User: How does this starting nanobody sit on its target, an MSP domain-containing protein from Ancylostoma ceylanicum?

Target: MRIPIREDTIIAKKLPISNPYSIPRTFRISSSRPEIVEVGEEVLNINGLGSTTTTLYFNNVVRSPVRFEVLIFVFNAESGQQEETIMLNVTFTEE

Nanobody: QVQLQESGGGLVQPGGSLRLSCAASGTTEPLHVMGWYRQAPGKERELVASIFVGGRTKYAESVEGRFTISRDNVKNTLYLQMNSLKPEDTAMYYCRDYKYDSWGQGTQVTVSS

Reply: All structures and outcomes here are model predictions, untested by experiment. Numbering is sequential along each chain, without an antibody scheme.

The binder's Val33 (CDR1), Phe52 (CDR2) and Tyr98 (CDR3) gather around target Ile10, while His32, Val33 and Tyr98 meet target Tyr57. The binder's backbone at Val53 and Gly54 hydrogen-bonds to target Glu38, and its Lys99 forms a salt bridge with target Glu41.

User: Is binding enhanced by F52Y+V53I+G54I+K99R?

Reply: No, it is predicted to diminish. The binder docks differently: Tyr52 leaves target Ile10 for Pro34 and Glu35, and Ile53 takes its place. Arg99 gives up the salt bridge to target Glu41 and reaches Glu7, Asn60 and Val62. The parent stays.

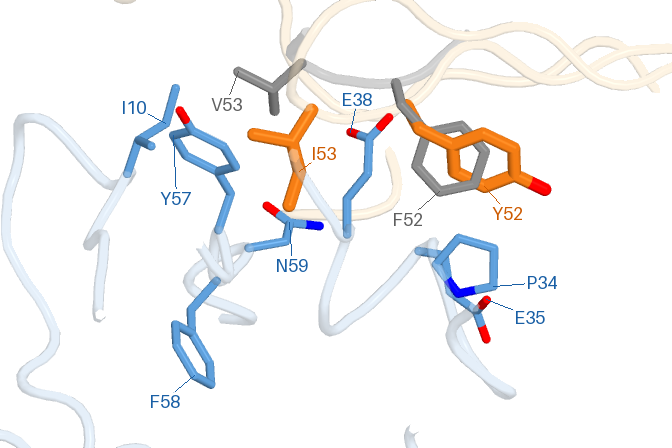
V53I and F52Y near target Ile10, Pro34 and Glu38, with the old binder laid onto the new pose; old side chains are gray, new ones orange and target residues blue. In every panel, a dashed line is a polar contact in that particular model; the discussion ignores those that don't recur across predictions.

User: Could F52G+G54L+R96H+K99L cost the binder some grip?

Reply: Yes, the predicted grip loosens sharply, and no reliable pose emerges. Gly52 has no ring to cover target Ile10, and Leu99 no charge for target Glu41; either loss could matter.

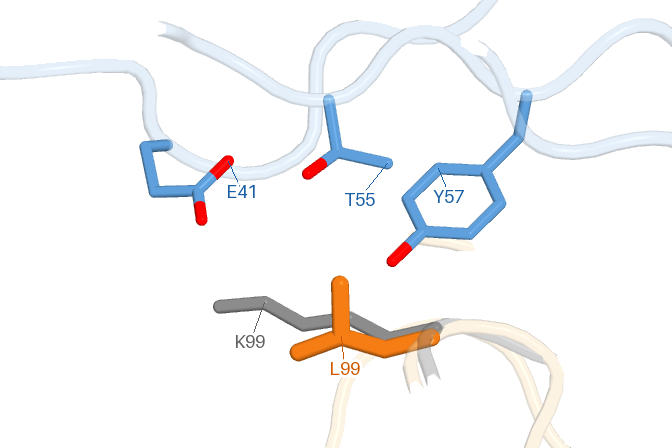
K99L, overlaid on the parent's pose, near target Glu41, Thr55 and Tyr57.

User: Is V33L+K58I a stronger binder than the parent, or a weaker one?

Reply: Much weaker, the model predicts, and its placement is uncertain. Leucine may crowd Val33's spot against target Ile10 and Tyr57, while isoleucine cannot reproduce Lys58's hydrogen bonds to target Asn59 and Asn60.

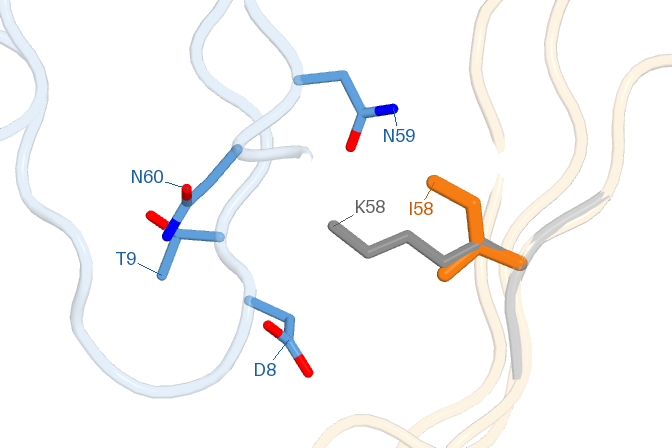
K58I, overlaid on the parent's pose, near target Asn59 and Asn60.

User: What happens to binding with P30R+H32Q+G54R?

Reply: Predicted binding improves, making this the parent. Gln32 keeps histidine's hydrogen bond to target Tyr57 and adds bonds to Glu41 and the Gly40 backbone. Arg54 retains the backbone bond to target Glu38 and gains a salt bridge with Glu42. Both plausibly suit this acidic stretch. The binder's Arg30, like the proline before it, makes no lasting contact.

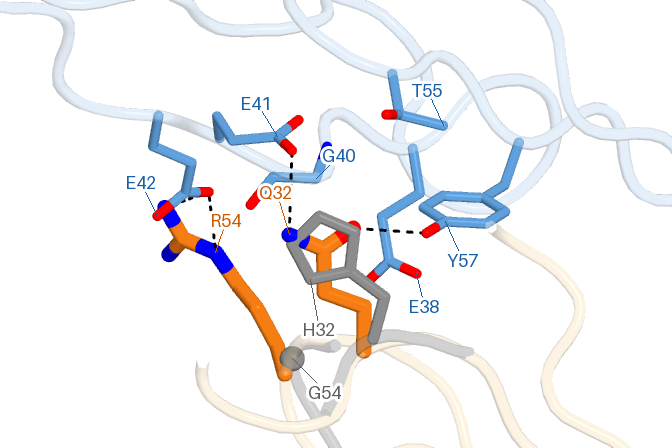
H32Q and G54R beside target Glu38, Gly40, Glu41, Glu42 and Tyr57.

User: Rate E29F+R30S+Q32N+V53R as positive, negative or null for affinity.

Reply: Strongly negative, by prediction. Asn32, probably too short, loses glutamine's hydrogen bonds and only grazes target Tyr57. Arg53 pairs with target Glu42 but abandons valine's contacts with Glu38 and Tyr57. The binder's Val33 also loses target Ile10, and its Arg54 the backbone bond to Glu38.

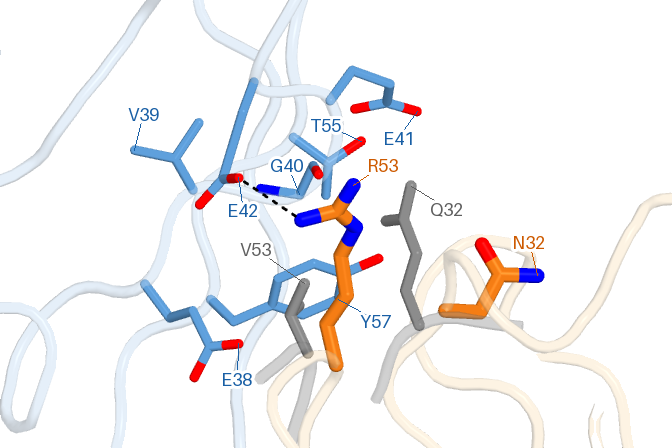
V53R and Q32N near target Glu38, Gly40, Glu42 and Tyr57.

User: Does F52M+R56I enhance binding?

Reply: Yes, the model expects so, and both changes carry forward. Met52 keeps phenylalanine's contacts with target Ile10 and Asn59 and also reaches Glu38, perhaps because its flexible chain fits better. The binder's Arg56 only brushed the target, and Ile56 makes no regular contact. Their contributions cannot be separated.

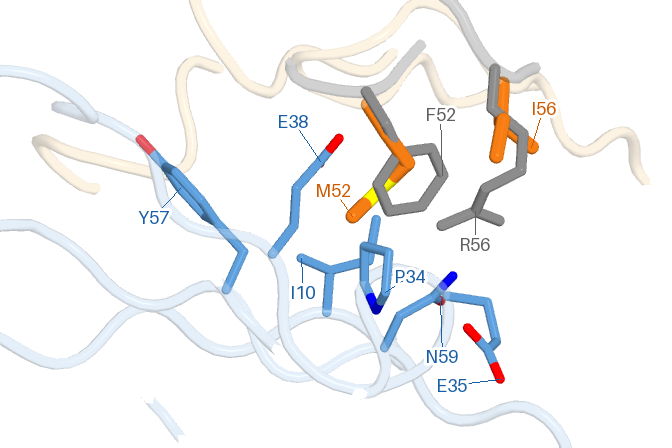
F52M and R56I near target Ile10, Pro34, Glu38 and Asn59.

User: Could Q32K+V33F+S50T+Y98W loosen the grip?

Reply: Yes, greatly in the prediction, with no dependable docking. All four positions border target Ile10 or Tyr57, where two enlarged aromatic side chains may compete for room. Lysine also removes Gln32's hydrogen-bonding amide.

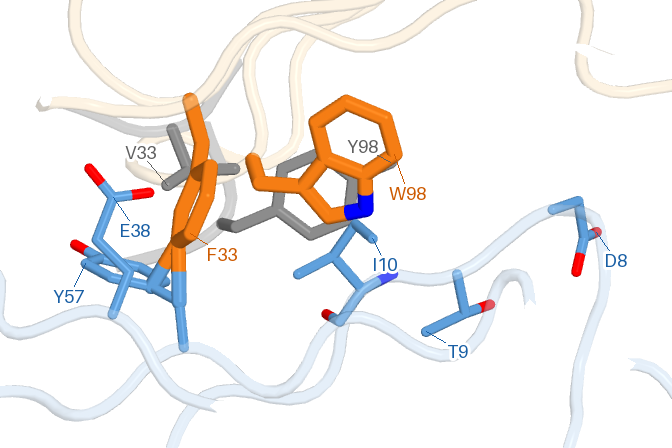
V33F and Y98W near target Ile10 and Tyr57.

User: Which describes Y98V+K99H better, stronger or weaker?

Reply: Far weaker, as modelled. Val98 still touches target Ile10 and adds Tyr57, but His99 trades the Glu41 salt bridge for a hydrogen bond to Tyr57. The binder's Gln32 loses target Glu41 too, suggesting that this glutamate is an important anchor.

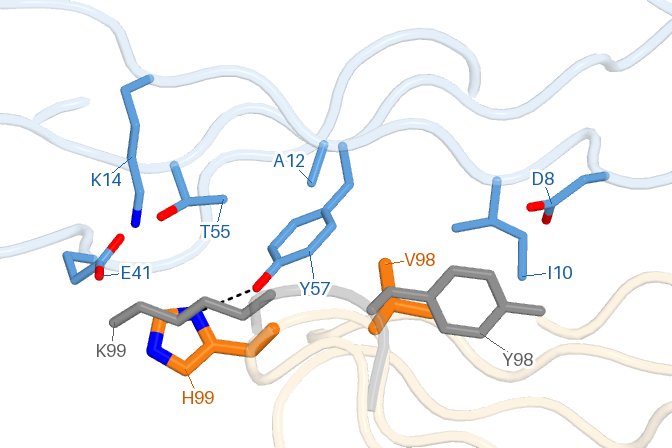
K99H and Y98V near target Ile10, Glu41 and Tyr57.

User: What if we go with V33T+R54F?

Reply: Predicted binding gets much weaker, and the pose becomes unreliable. Threonine resembles Val33 in shape but would bring a hydroxyl against target Ile10 and Tyr57. Phenylalanine cannot keep Arg54's salt bridge to target Glu42.

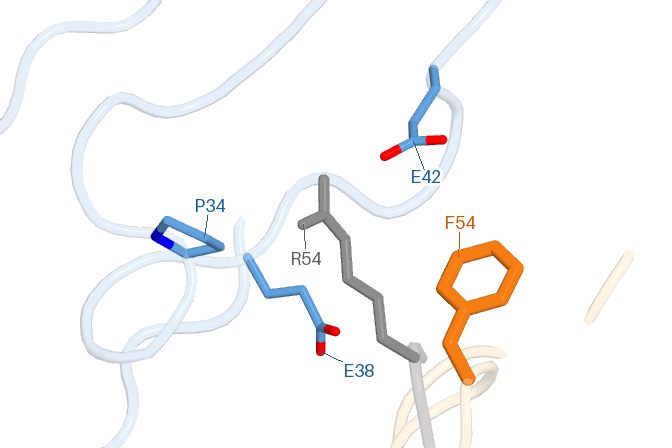
R54F, overlaid on the parent's pose, near target Pro34, Glu38 and Glu42.

User: Is M52N+Y98M+K99M positive, negative or null for affinity?

Reply: Most likely very negative; the model cannot place it with confidence. Two binder side chains covering target Ile10 change, one becoming short and polar, and Met99 lacks lysine's charge for target Glu41.

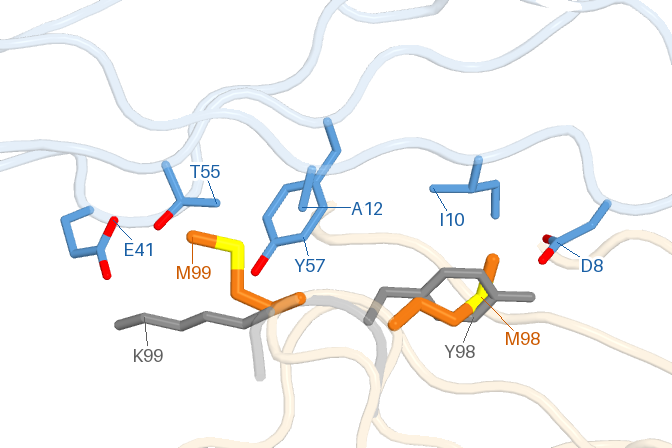
K99M and Y98M, overlaid on the parent's pose, near target Ile10, Glu41 and Tyr57.

User: Is binding enhanced by V53A+R54S+R96H+K99R?

Reply: No, computed binding is greatly diminished. The backbone bonds to target Glu38 survive, but Ala53 loses valine's packing against Glu38 and Tyr57. Ser54 hydrogen-bonds to target Glu38 while giving up Pro34 and Glu42. Arg99 keeps the Glu41 salt bridge but approaches target Lys14, a possible repulsion.

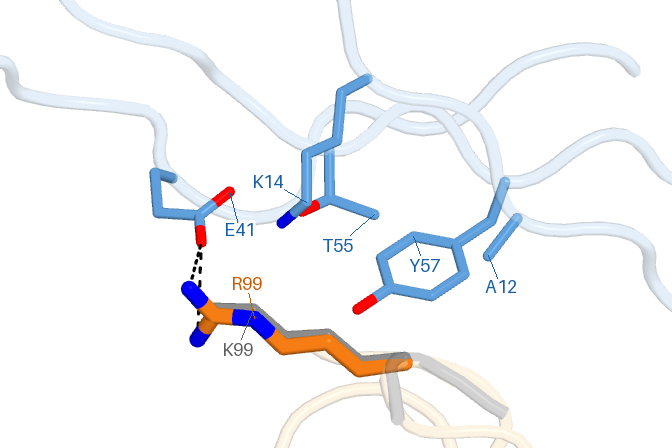
K99R near target Lys14, Glu41 and Tyr57.

User: Could E29S+S50N+G55D+Y98W cost some grip?

Reply: No, the predicted grip tightens, and this becomes the parent. Trp98 spans target Ile10 and Tyr57, where tyrosine was touching only Ile10, and hydrogen-bonds to the Ile10 backbone. Asn50 rests against target Ile10, which serine only skimmed. Ser29 removes a negative charge near target Glu41, and Asp55 makes no stable contact.

The gain comes despite binder Arg54 losing its Glu42 salt bridge and binder Lys58 nearing target Arg63. Y98W also appeared in a much poorer variant, so its companions evidently matter.

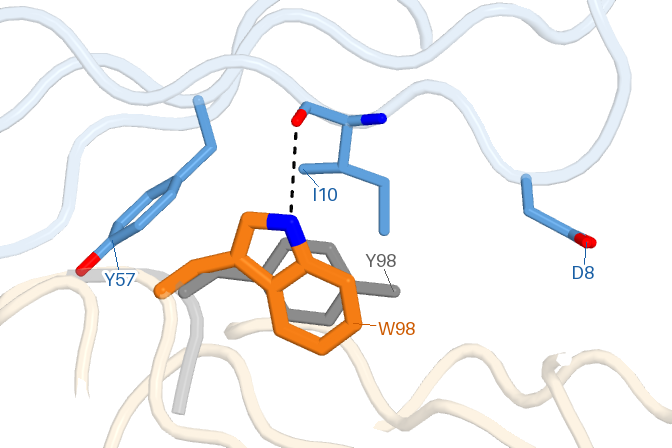
Y98W beside target Asp8, Ile10 and Tyr57.

User: Would Q32P+R54G+W98G bind more strongly or more weakly?

Reply: Much more weakly, by prediction, with no trustworthy pose. Proline cannot supply Gln32's hydrogen bonds to target Gly40 and Tyr57. The glycines remove Arg54's side chain from target Pro34 and Glu38, and Trp98's ring from Ile10 and Tyr57.

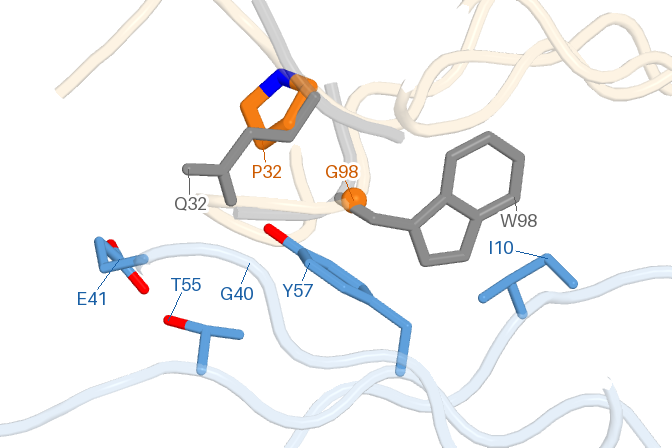
Q32P and W98G near target Ile10, Gly40 and Tyr57.

User: What does N50Y+R54G+K58Y+K99R do to binding?

Reply: Modelled binding falls steeply, and the docking is uncertain. Tyrosine may be too large for Asn50's place beside target Ile10, and glycine gives up Arg54's packing. Without a firm pose, the cause stays unresolved.

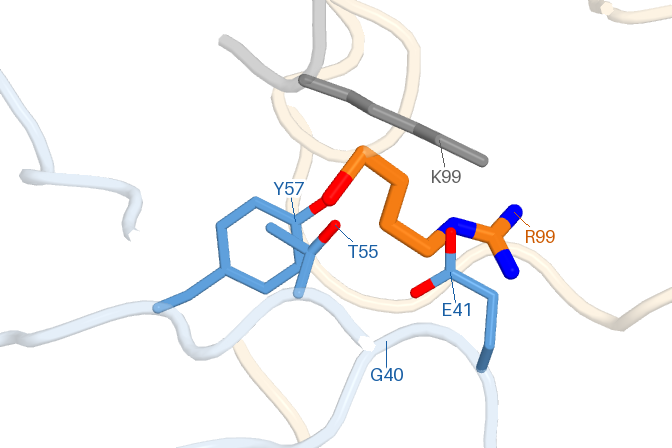
K99R near target Gly40, Glu41 and Tyr57.

User: How would you rate K58Y+W98I for affinity?

Reply: Negative, the model suggests. Tyr58 replaces a positive charge near target Arg63 and hydrogen-bonds to Asn59, which looks helpful. But Ile98 keeps only target Tyr57, losing tryptophan's packing and hydrogen bond at Ile10, and that probably outweighs it.

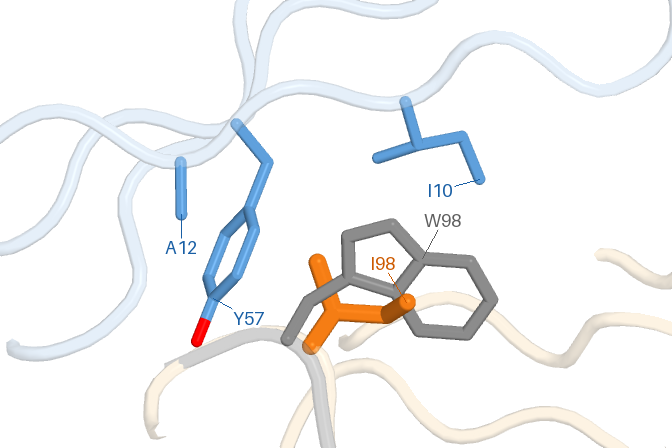
W98I near target Ile10, Ala12 and Tyr57.

User: Does V33I+V53I+R54Q+K58E enhance binding?

Reply: No, a large drop is predicted, without a credible pose. Glu58 could in principle complement target Arg63, but target Asp8 is also nearby. Both binder valines touch target Tyr57, where even an extra carbon might crowd the fit.

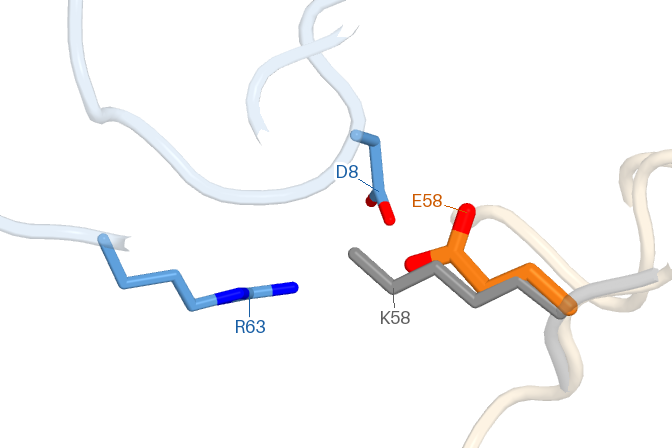
K58E, overlaid on the parent's pose, near target Asp8 and Arg63.

User: Could Q32N+V33A+N50S+V53R weaken the grip?

Reply: Yes, the computed grip is far looser, and the binder's position is unclear. Three side chains at target Ile10 or Tyr57 shrink, and a long, charged arginine replaces the binder's compact Val53. Q32N and V53R also fared badly together earlier.

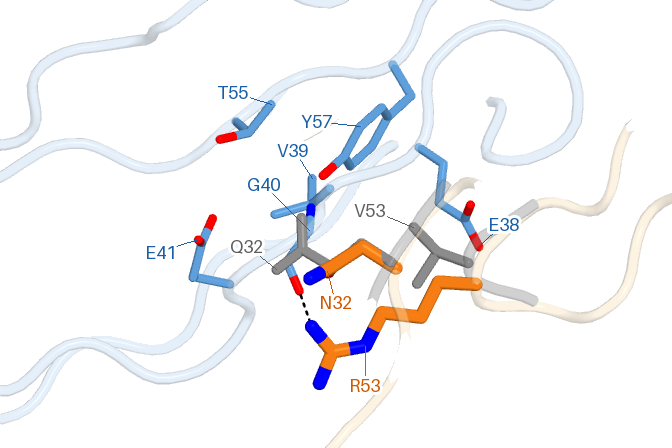
V53R and Q32N near target Glu38, Gly40, Glu41 and Tyr57.

User: Which design comes out best?

Reply: The one combining P30R+H32Q+G54R, F52M+R56I and E29S+S50N+G55D+Y98W. It is predicted to bind far better than the start, with a confidently modelled interface.

Final sequence: QVQLQESGGGLVQPGGSLRLSCAASGTTSRLQVMGWYRQAPGKERELVANIMVRDITKYAESVEGRFTISRDNVKNTLYLQMNSLKPEDTAMYYCRDWKYDSWGQGTQVTVSS

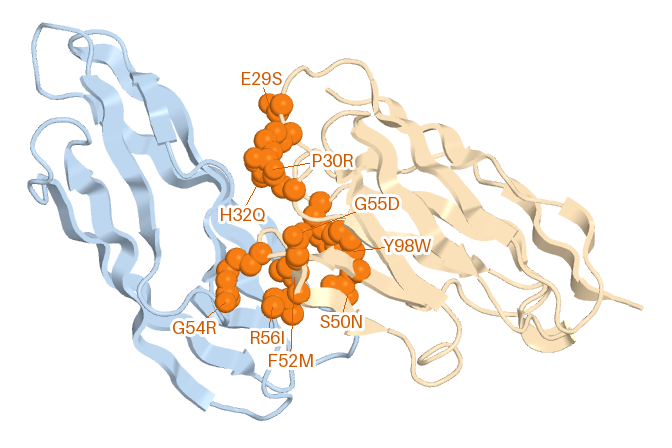
The whole final complex, with the target pale blue, the binder pale orange and side chains that differ from the start as orange spheres.

User: What does this target want from a binder?

Reply: The predictions favor close coverage of target Ile10 and Tyr57. On the binder, that means compact valines at 33 and 53, a flexible hydrophobic methionine at 52, a modest asparagine at 50, and tryptophan at 98, which both covers the patch and hydrogen-bonds to the target backbone.

Around that core, they favor binder Gln32 for reaching target Gly40 and Tyr57, backbone bonds from binder Val53 and Arg54 to target Glu38, and binder Lys99 paired with target Glu41. The salt bridge to target Glu42 appears dispensable.

They argue against shortening Gln32, shrinking Trp98 or replacing Val33, Val53 or Lys99, even with similar residues. Every variant combines several changes, so these preferences for individual positions remain inferences.